# Antibody side chains at the U-box interface

The target was the U-box domain of Arabidopsis thaliana U-box domain-containing protein 33: IAPPYFICPIFQEVMQDPHVAADGFTYEAEAIRAWLDSEHDTSPMTNVKLSHTSLIANHALRSAIQEWLQHHL

The starting antibody Fv, numbered sequentially along each chain, was: VH: QVQLVQSGAEVKKPGASVKVSCKAFGYNFLEYSMHWVRQAPGQGLEWVGWIQALNGDTNYAQKFQGRVTMTRDTSISTAYMELSRLRSDDTAVYYCARLTQRKDVNAIWGQGTMVTVSS VL: DIQMTQSPSSVSASVGDRVTIACRASESVSKFLNWYQQRPGKAPQLLIYAASNLASGVPSRFSGSGSGTDFTLTINSLQPEDFATYYCQQGVLGRYTFGGGTKLEIK

The predicted pose of the binder on its target:
Amino acid sequence: IAPPYFICPIFQEVMQDPHVAADGFTYEAEAIRAWLDSEHDTSPMTNVKLSHTSLIANHALRSAIQEWLQHHL
Amino acid sequence: QVQLVQSGAEVKKPGASVKVSCKAFGYNFLEYSMHWVRQAPGQGLEWVGWIQALNGDTNYAQKFQGRVTMTRDTSISTAYMELSRLRSDDTAVYYCARLTQRKDVNAIWGQGTMVTVSS
Amino acid sequence: DIQMTQSPSSVSASVGDRVTIACRASESVSKFLNWYQQRPGKAPQLLIYAASNLASGVPSRFSGSGSGTDFTLTINSLQPEDFATYYCQQGVLGRYTFGGGTKLEIK
């Protein structure tokens, strides 16, 4: 069973480029950027205002997802 | 070729159930949700819901909550939609679709399955 | 759920005309707005994604604009093959809604 945190909360699809937002949640980079580009400053998950809009690549999760997908092709 | 192939047309009586299948080819079935969208004759598109192929989680439009069940069999890359307690106004073409908002990934629609509910 | 109101419901136009179709969301959908073209008897095809980006293979006479709640699809220099029904669709946080459609008839 694949871990549930492989799924982007915005796109509802397996992430290819996971990034951590200020709320501590991980999203597909394209999805969270589109959310923030619309001048939203709130968490998609909690609706609480974010302290900043910077995103950090989640390299460990990206590697875990890619490894899991290779074993299930 | 990326494609979605659906089961054939169905004729049902009111009160019955129908189960439509959708087999995916040419992409990793587990990476995407499978959506179901219906269209009554002469009418617009209506989102029914989706199933996450990876984990089986579902999300249904409010109108269909309690009457629709979506499942999948990952070993054969196939999604299913079952609609129960059918009424004449459920007569429609039912599409499965890989819908995504991701750039560089096209939407792919199945050919559609006509479900006719008549007394 | 977010309601999508599409206008007009139908339009008649001549080859070469410029046609604009509007789509309004009941609350912000950010840029999560797609446009589809559906020719009679066929499954829908993606035309525009993320409000303004052309899907692969779509002619440049199509364009989309907007964000938030108000969106438009524009067809410049209408061609005979553009006879179809057009739908907007939002997908904010994975809950999808389609507009009611706009049927484009070529005079």
């Amino acid at each position: 069973i694949a871990p549930p945190y492989f799924i982007c909360p915005i796109f509802q699809e397996v992430m290819q480029d996971p990034h951590v937002a200020a709320d501590g949640f991980t999203y597909e980079a394209e999805a969270i950027r589109a959310w923030l580009d619309s001048e939203h400053d709130t968490s998609p998950m909690t609706n609480v205002k974010l302290s900043h809009t910077s995103l950090i690549a989640n390299h460990a999760l990206r590697s875990a997802i890619q490894e899991w997908l290779q074993h299930h092709l | 070729q990326v494609q979605l192939v659906q089961s054939g047309a169905e004729v049902k009586k009111p009160g019955a159930s129908v189960k439509v299948s959708c087999k995916a080819f040419g992409y990793n079935f587990l990476e995407y949700s499978m959506h179901w969208v219906r269209q009554a004759p002469g009418q617009g598109l209506e989102w029914v819901g989706w199933i996450q192929a990876l984990n089986g989680d579902t999300n249904y439009a409010q109108k269909f909550q309690g009457r629709v069940t979506m499942t999948r069999d990952t070993s054969i890359s196939t999604a299913y939609m079952e609609l129960s307690r059918l009424r004449s106004d459920d007569t429609a073409v039912y599409y499965c679709a890989r819908l995504t908002q991701r750039k560089d990934v096209n939407a792919i629609w199945g050919q559609g399955t006509m479900v006719t509910v008549s007394s | 759920d977010i309601q999508m109101t599409q206008s007009p419901s139908s339009v008649s136009a001549s080859v070469g005309d410029r046609v604009t179709i509007a789509c309004r969301a009941s609350e912000s959908v950010s840029k999560f707005l797609n446009w589809y073209q559906q020719r009679p008897g066929k499954a829908p095809q993606l035309l525009i994604y993320a409000a303004s980006n052309l899907a692969s293979g779509v002619p440049s006479r199509f364009s989309g604009s907007g964000s938030g709640t108000d969106f438009t699809l524009t067809i410049n220099s209408l061609q005979p093959e553009d006879f179809a029904t057009y739908y907007c669709q939002q997908g904010v946080l994975g809950r999808y809604t389609f507009g009611g459609g706009t049927k484009l008839e070529i005079k």

All structures and binding effects here were computed and would need confirming by experiment.

## Heavy-chain loops H2 and H3

The first variant combined heavy L54->W, T100->K and R102->M, and its predicted affinity was compromised. Heavy T100 had hydrogen-bonded to target E13, while heavy R102 had formed salt bridges with target E13 and E28 and a hydrogen bond to the V14 backbone. Lysine found no steady partner, and methionine offered only packing. These polar losses probably outweighed the tryptophan's added contact with target F6. The starting design remained the baseline.

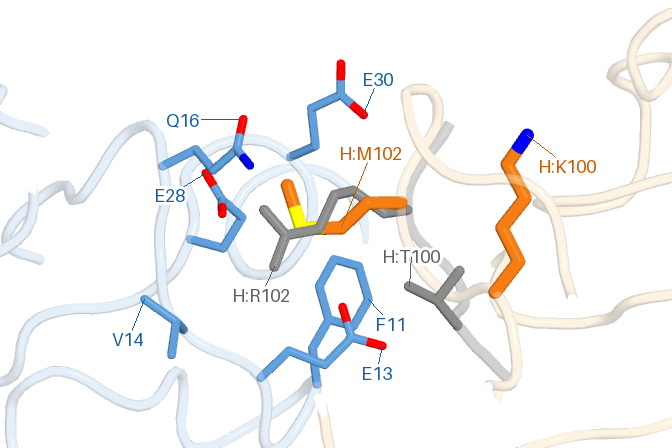
Heavy R102->M and T100->K near target F11, E13, V14 and E28, with old side chains gray, new ones orange and target residues blue. In every panel, a dashed line is a polar contact in that particular model; the description keeps to bonds found in a majority of the models.

The heavy K103->P variant showed essentially unchanged predicted binding. Proline still lay against target E30 but lost the backbone hydrogen bond to it, consistent with its lack of an amide hydrogen. That bond was apparently dispensable or offset elsewhere, and the baseline stayed.

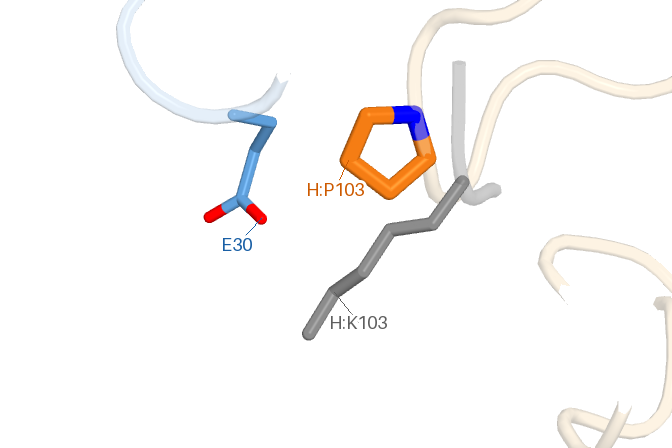
Heavy K103->P beside target E30.

## Loop H1 and the light-chain loops

With heavy E31->Y, light S28->Y and light L93->K, modelled binding stayed put. Heavy Y31 added packing against target V14, and light Y28 reached target W35, D37 and H40. Light K93 gave up contact with target I10 and hydrogen-bonded to N47. Gains and losses may have cancelled, and none of these mutations was kept.

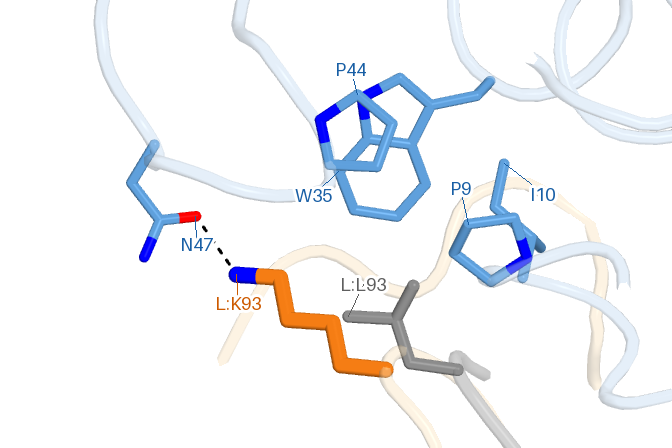
Light L93->K among target P9, I10, W35, P44 and N47.

## Loops H2 and L3

Against the baseline, heavy Q52->S was predicted to bind more weakly and was dropped. Glutamine had rested against target I7 and hydrogen-bonded to Q12, whereas the shorter serine only grazed I7. Losing the reach to cover that hydrophobic side chain was a plausible cost.

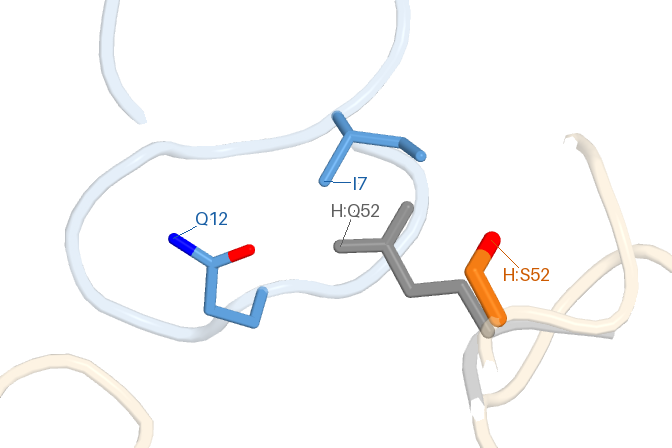
Heavy Q52->S beside target I7 and Q12.

Light R95->K was computed to be affinity-neutral. Neither side chain held a steady contact with the target, and the positive charge was preserved. Nearby light L93 lost its packing against target W35 without evident cost. The baseline kept arginine.

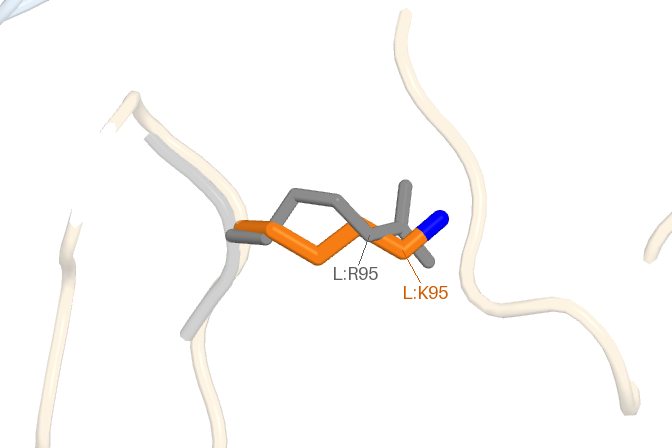
Light R95->K, with no target residue close enough to be drawn.

## Around target E13

For heavy T100->Y, predicted affinity was compromised. The ring lay against target F11 and E13, but threonine's hydrogen bond to E13 disappeared, as did the backbone bond between heavy E31 and target V14. A compact hydroxyl side chain seemed better suited to this carboxylate, and threonine stayed.

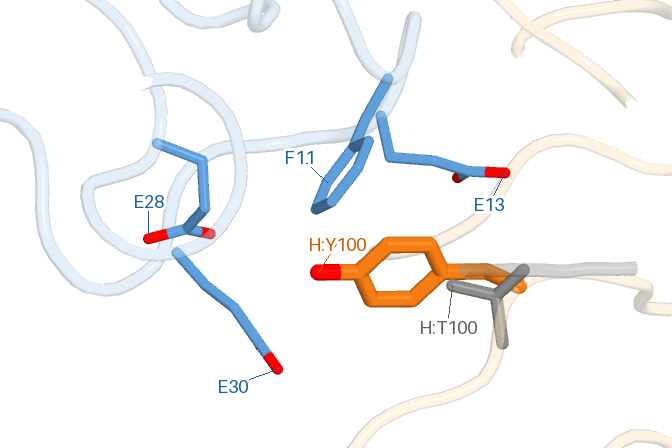
Heavy T100->Y among target F11, E13, E28 and E30.

The heavy Y32->M variant showed poorer modelled binding and was set aside. Both residues packed against target E13, so that contact did not explain the difference. A rigid aromatic ring may have supported the loop better than a flexible chain.

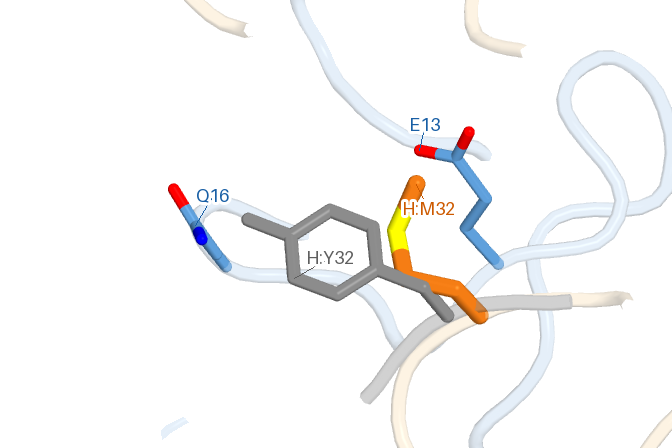
Heavy Y32->M beside target E13 and Q16.

With heavy L99->H, predicted binding went down. Both side chains only brushed target E13, but the salt bridge from heavy R102 to target E28 was lost. This suggested an indirect effect on the shape of H3, and leucine was retained.

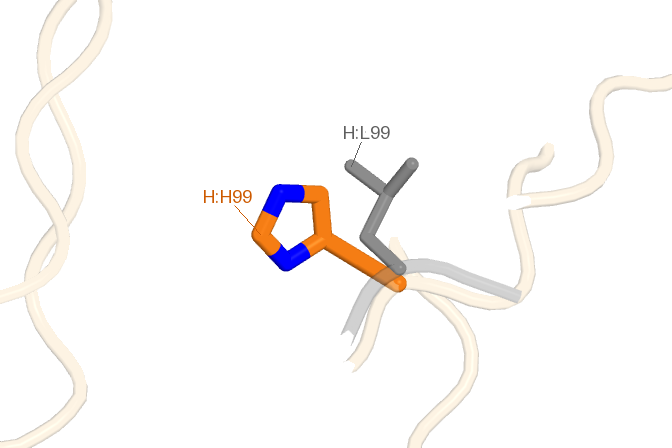
Heavy L99->H, with no target residue near enough to be shown.

## The heavy chain near target V14, L69 and L73

Compared with the baseline, heavy E31->L gave stronger predicted binding. Leucine preserved the backbone hydrogen bond to target V14 and the contact with L69, and it also packed against V14. This nonpolar patch probably suited leucine better than a carboxylate, which is costly to remove from water. Heavy Q52 lost its hydrogen bond to target Q12, suggesting that bond was not essential. This variant became the baseline.

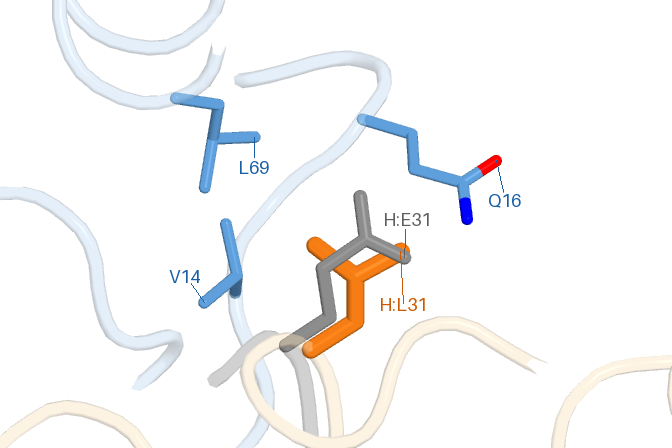
Heavy E31->L among target V14, Q16 and L69.

Heavy N28->I was computed to be slightly affinity-enhancing. In the baseline, asparagine only skimmed target L73, whereas isoleucine settled against it. With no other contact changing, a little more hydrophobic burial was the likely explanation. The mutation joined heavy L31 in the baseline.

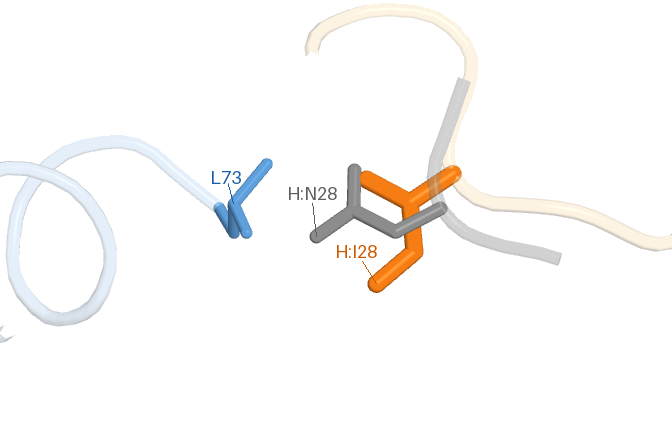
Heavy N28->I beside target L73.

For heavy L31->K, S33->T and Q52->A together, expected affinity was compromised. Lysine kept the backbone bond to target V14 but lost the packing against V14 and L69, and alanine scarcely reached target I7. Threonine preserved serine's bond to the target Q12 backbone. Lost nonpolar contact was the likeliest cause, although the mutations were not separated. All were discarded.

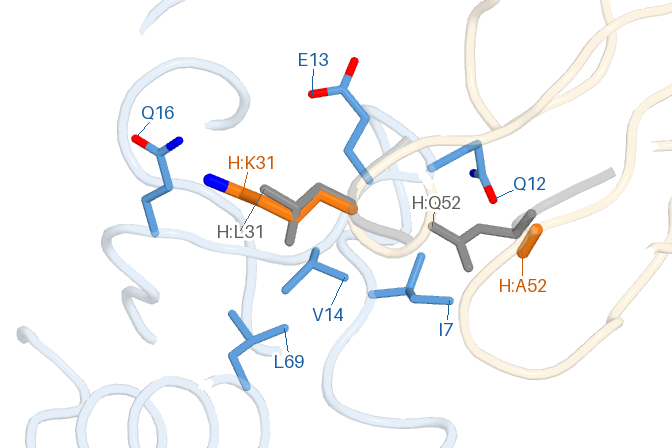
Heavy L31->K and Q52->A near target I7, Q12, V14 and L69.

## Both chains, from target E13 to W35

The variant with heavy Y32->F, light S30->I and light V92->K showed better predicted binding. At light 30, hydrogen bonds to target S38 and the A34 backbone gave way to packing against W35 and H40. Light K92 also lay against target W35, which valine had hardly reached, and the unchanged light K31 gained a salt bridge with target D37. Heavy F32 kept the ring contact with target E13. Better coverage of the target tryptophan plausibly helped, but no single mutation could be credited. All three entered the baseline.

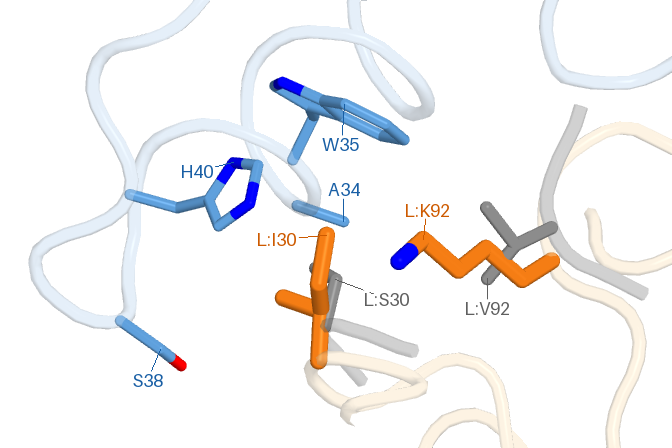
Light S30->I and V92->K among target A34, W35, S38 and H40.

With heavy T100->Y, heavy R102->N and light F32->L, modelled binding fell sharply. Asparagine merely packed against target E30, forfeiting arginine's salt bridges with E13 and E28 and its bond to the V14 backbone. Tyrosine hydrogen-bonded to target E28 instead of E13. Light L32 lost target I10 and W35 while gaining F11, and heavy L31 came away from target V14. The disruption appeared to spread across the interface, and the baseline stood.

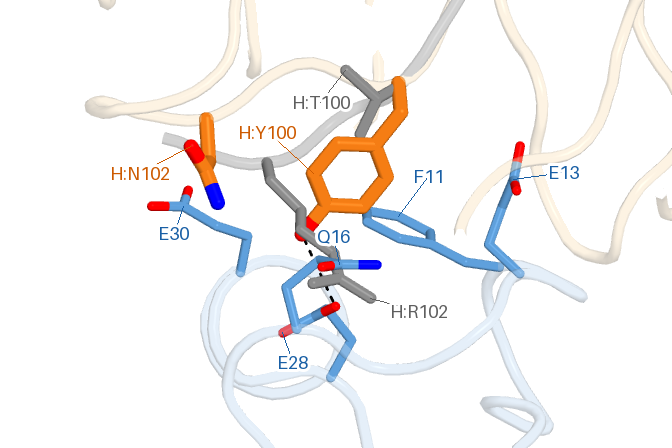
Heavy R102->N and T100->Y near target F11, E13, Q16, E28 and E30, with the old binder laid onto the new pose.

Relative to the baseline, heavy L30->S, heavy W50->T and light I30->V together gave weaker predicted binding. Serine made only glancing contact with target W68, where leucine had packed, and threonine lost tryptophan's contact with target Q12. Light V30 still met target W35 and H40, so the smaller heavy-chain residues seemed the likelier cause. None was carried forward.

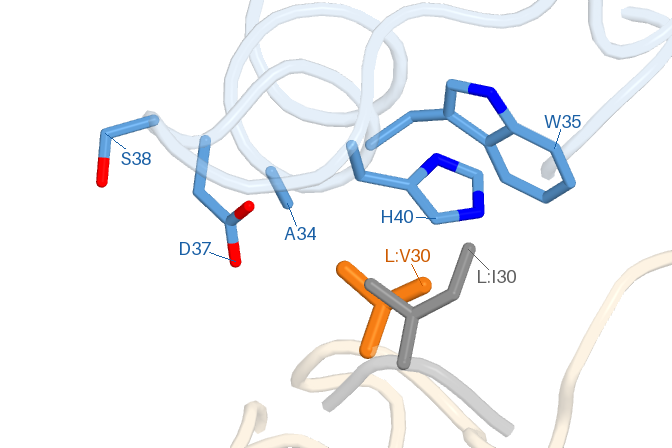
Light I30->V among target A34, W35, D37, S38 and H40.

The combination of heavy L31->E, heavy Q52->S and light I30->S was computed to be strongly affinity-reducing. Glutamate kept leucine's contacts with target V14 and L69, so any cost there probably came from placing a charge against nonpolar side chains. Heavy S52 hardly reached target I7, and light S30 exchanged packing against target W35 and H40 for a hydrogen bond to H40. The variant was rejected.

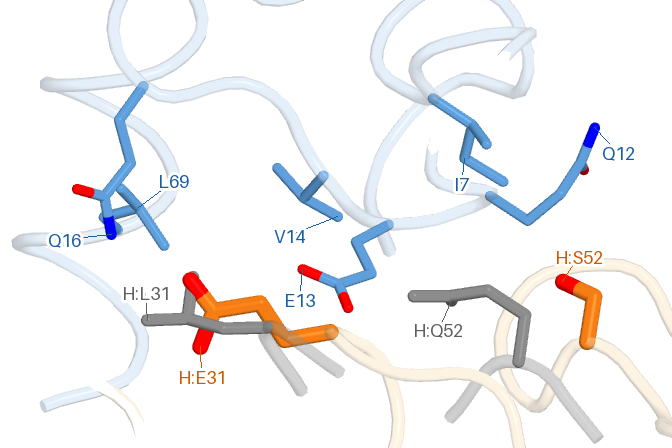
Heavy L31->E and Q52->S near target I7, Q12, V14 and L69.

## The whole interface

The best design carried heavy N28->I, E31->L and Y32->F with light S30->I and V92->K. It was predicted to bind far better than the start, and its interface was modelled with confidence.

Its sequence was: VH: QVQLVQSGAEVKKPGASVKVSCKAFGYIFLLFSMHWVRQAPGQGLEWVGWIQALNGDTNYAQKFQGRVTMTRDTSISTAYMELSRLRSDDTAVYYCARLTQRKDVNAIWGQGTMVTVSS VL: DIQMTQSPSSVSASVGDRVTIACRASESVIKFLNWYQQRPGKAPQLLIYAASNLASGVPSRFSGSGSGTDFTLTINSLQPEDFATYYCQQGKLGRYTFGGGTKLEIK

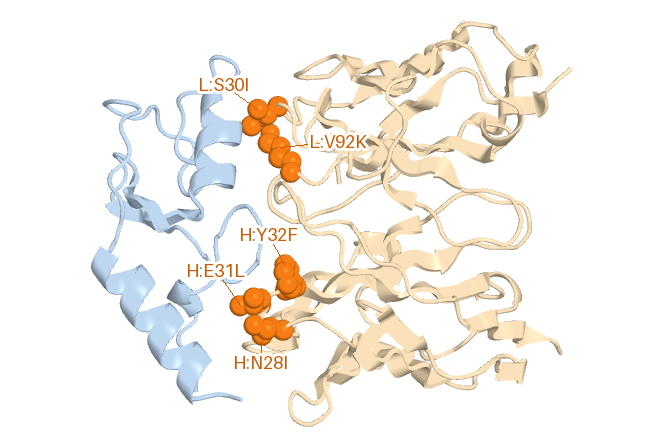
The final complex, with the target pale blue, the binder pale orange and side chains that differ from the start as orange spheres.

The predictions favored a polar core flanked by nonpolar packing. In the core, they preferred arginine at heavy 102 to bridge target E13 and E28, and threonine at heavy 100 to hydrogen-bond to E13. Leucine at heavy 99 and an aromatic ring at heavy 32 appeared to provide support.

On one flank, they favored leucine at heavy 31 against target V14 and L69, glutamine's reach at heavy 52 toward target I7 and, slightly, isoleucine at heavy 28 near target L73. Combined mutations gave less certain support for keeping heavy L30 and W50. Similar evidence on the other flank favored covering target W35 with an aliphatic residue at light 30, an aromatic one at light 32 and a long side chain at light 92.

The predictions argued against trading the core's polar bonds for bulk, placing a charge at heavy 31, or shortening side chains that reached hydrophobic parts of the target. Extra contacts alone did not ensure better predicted binding.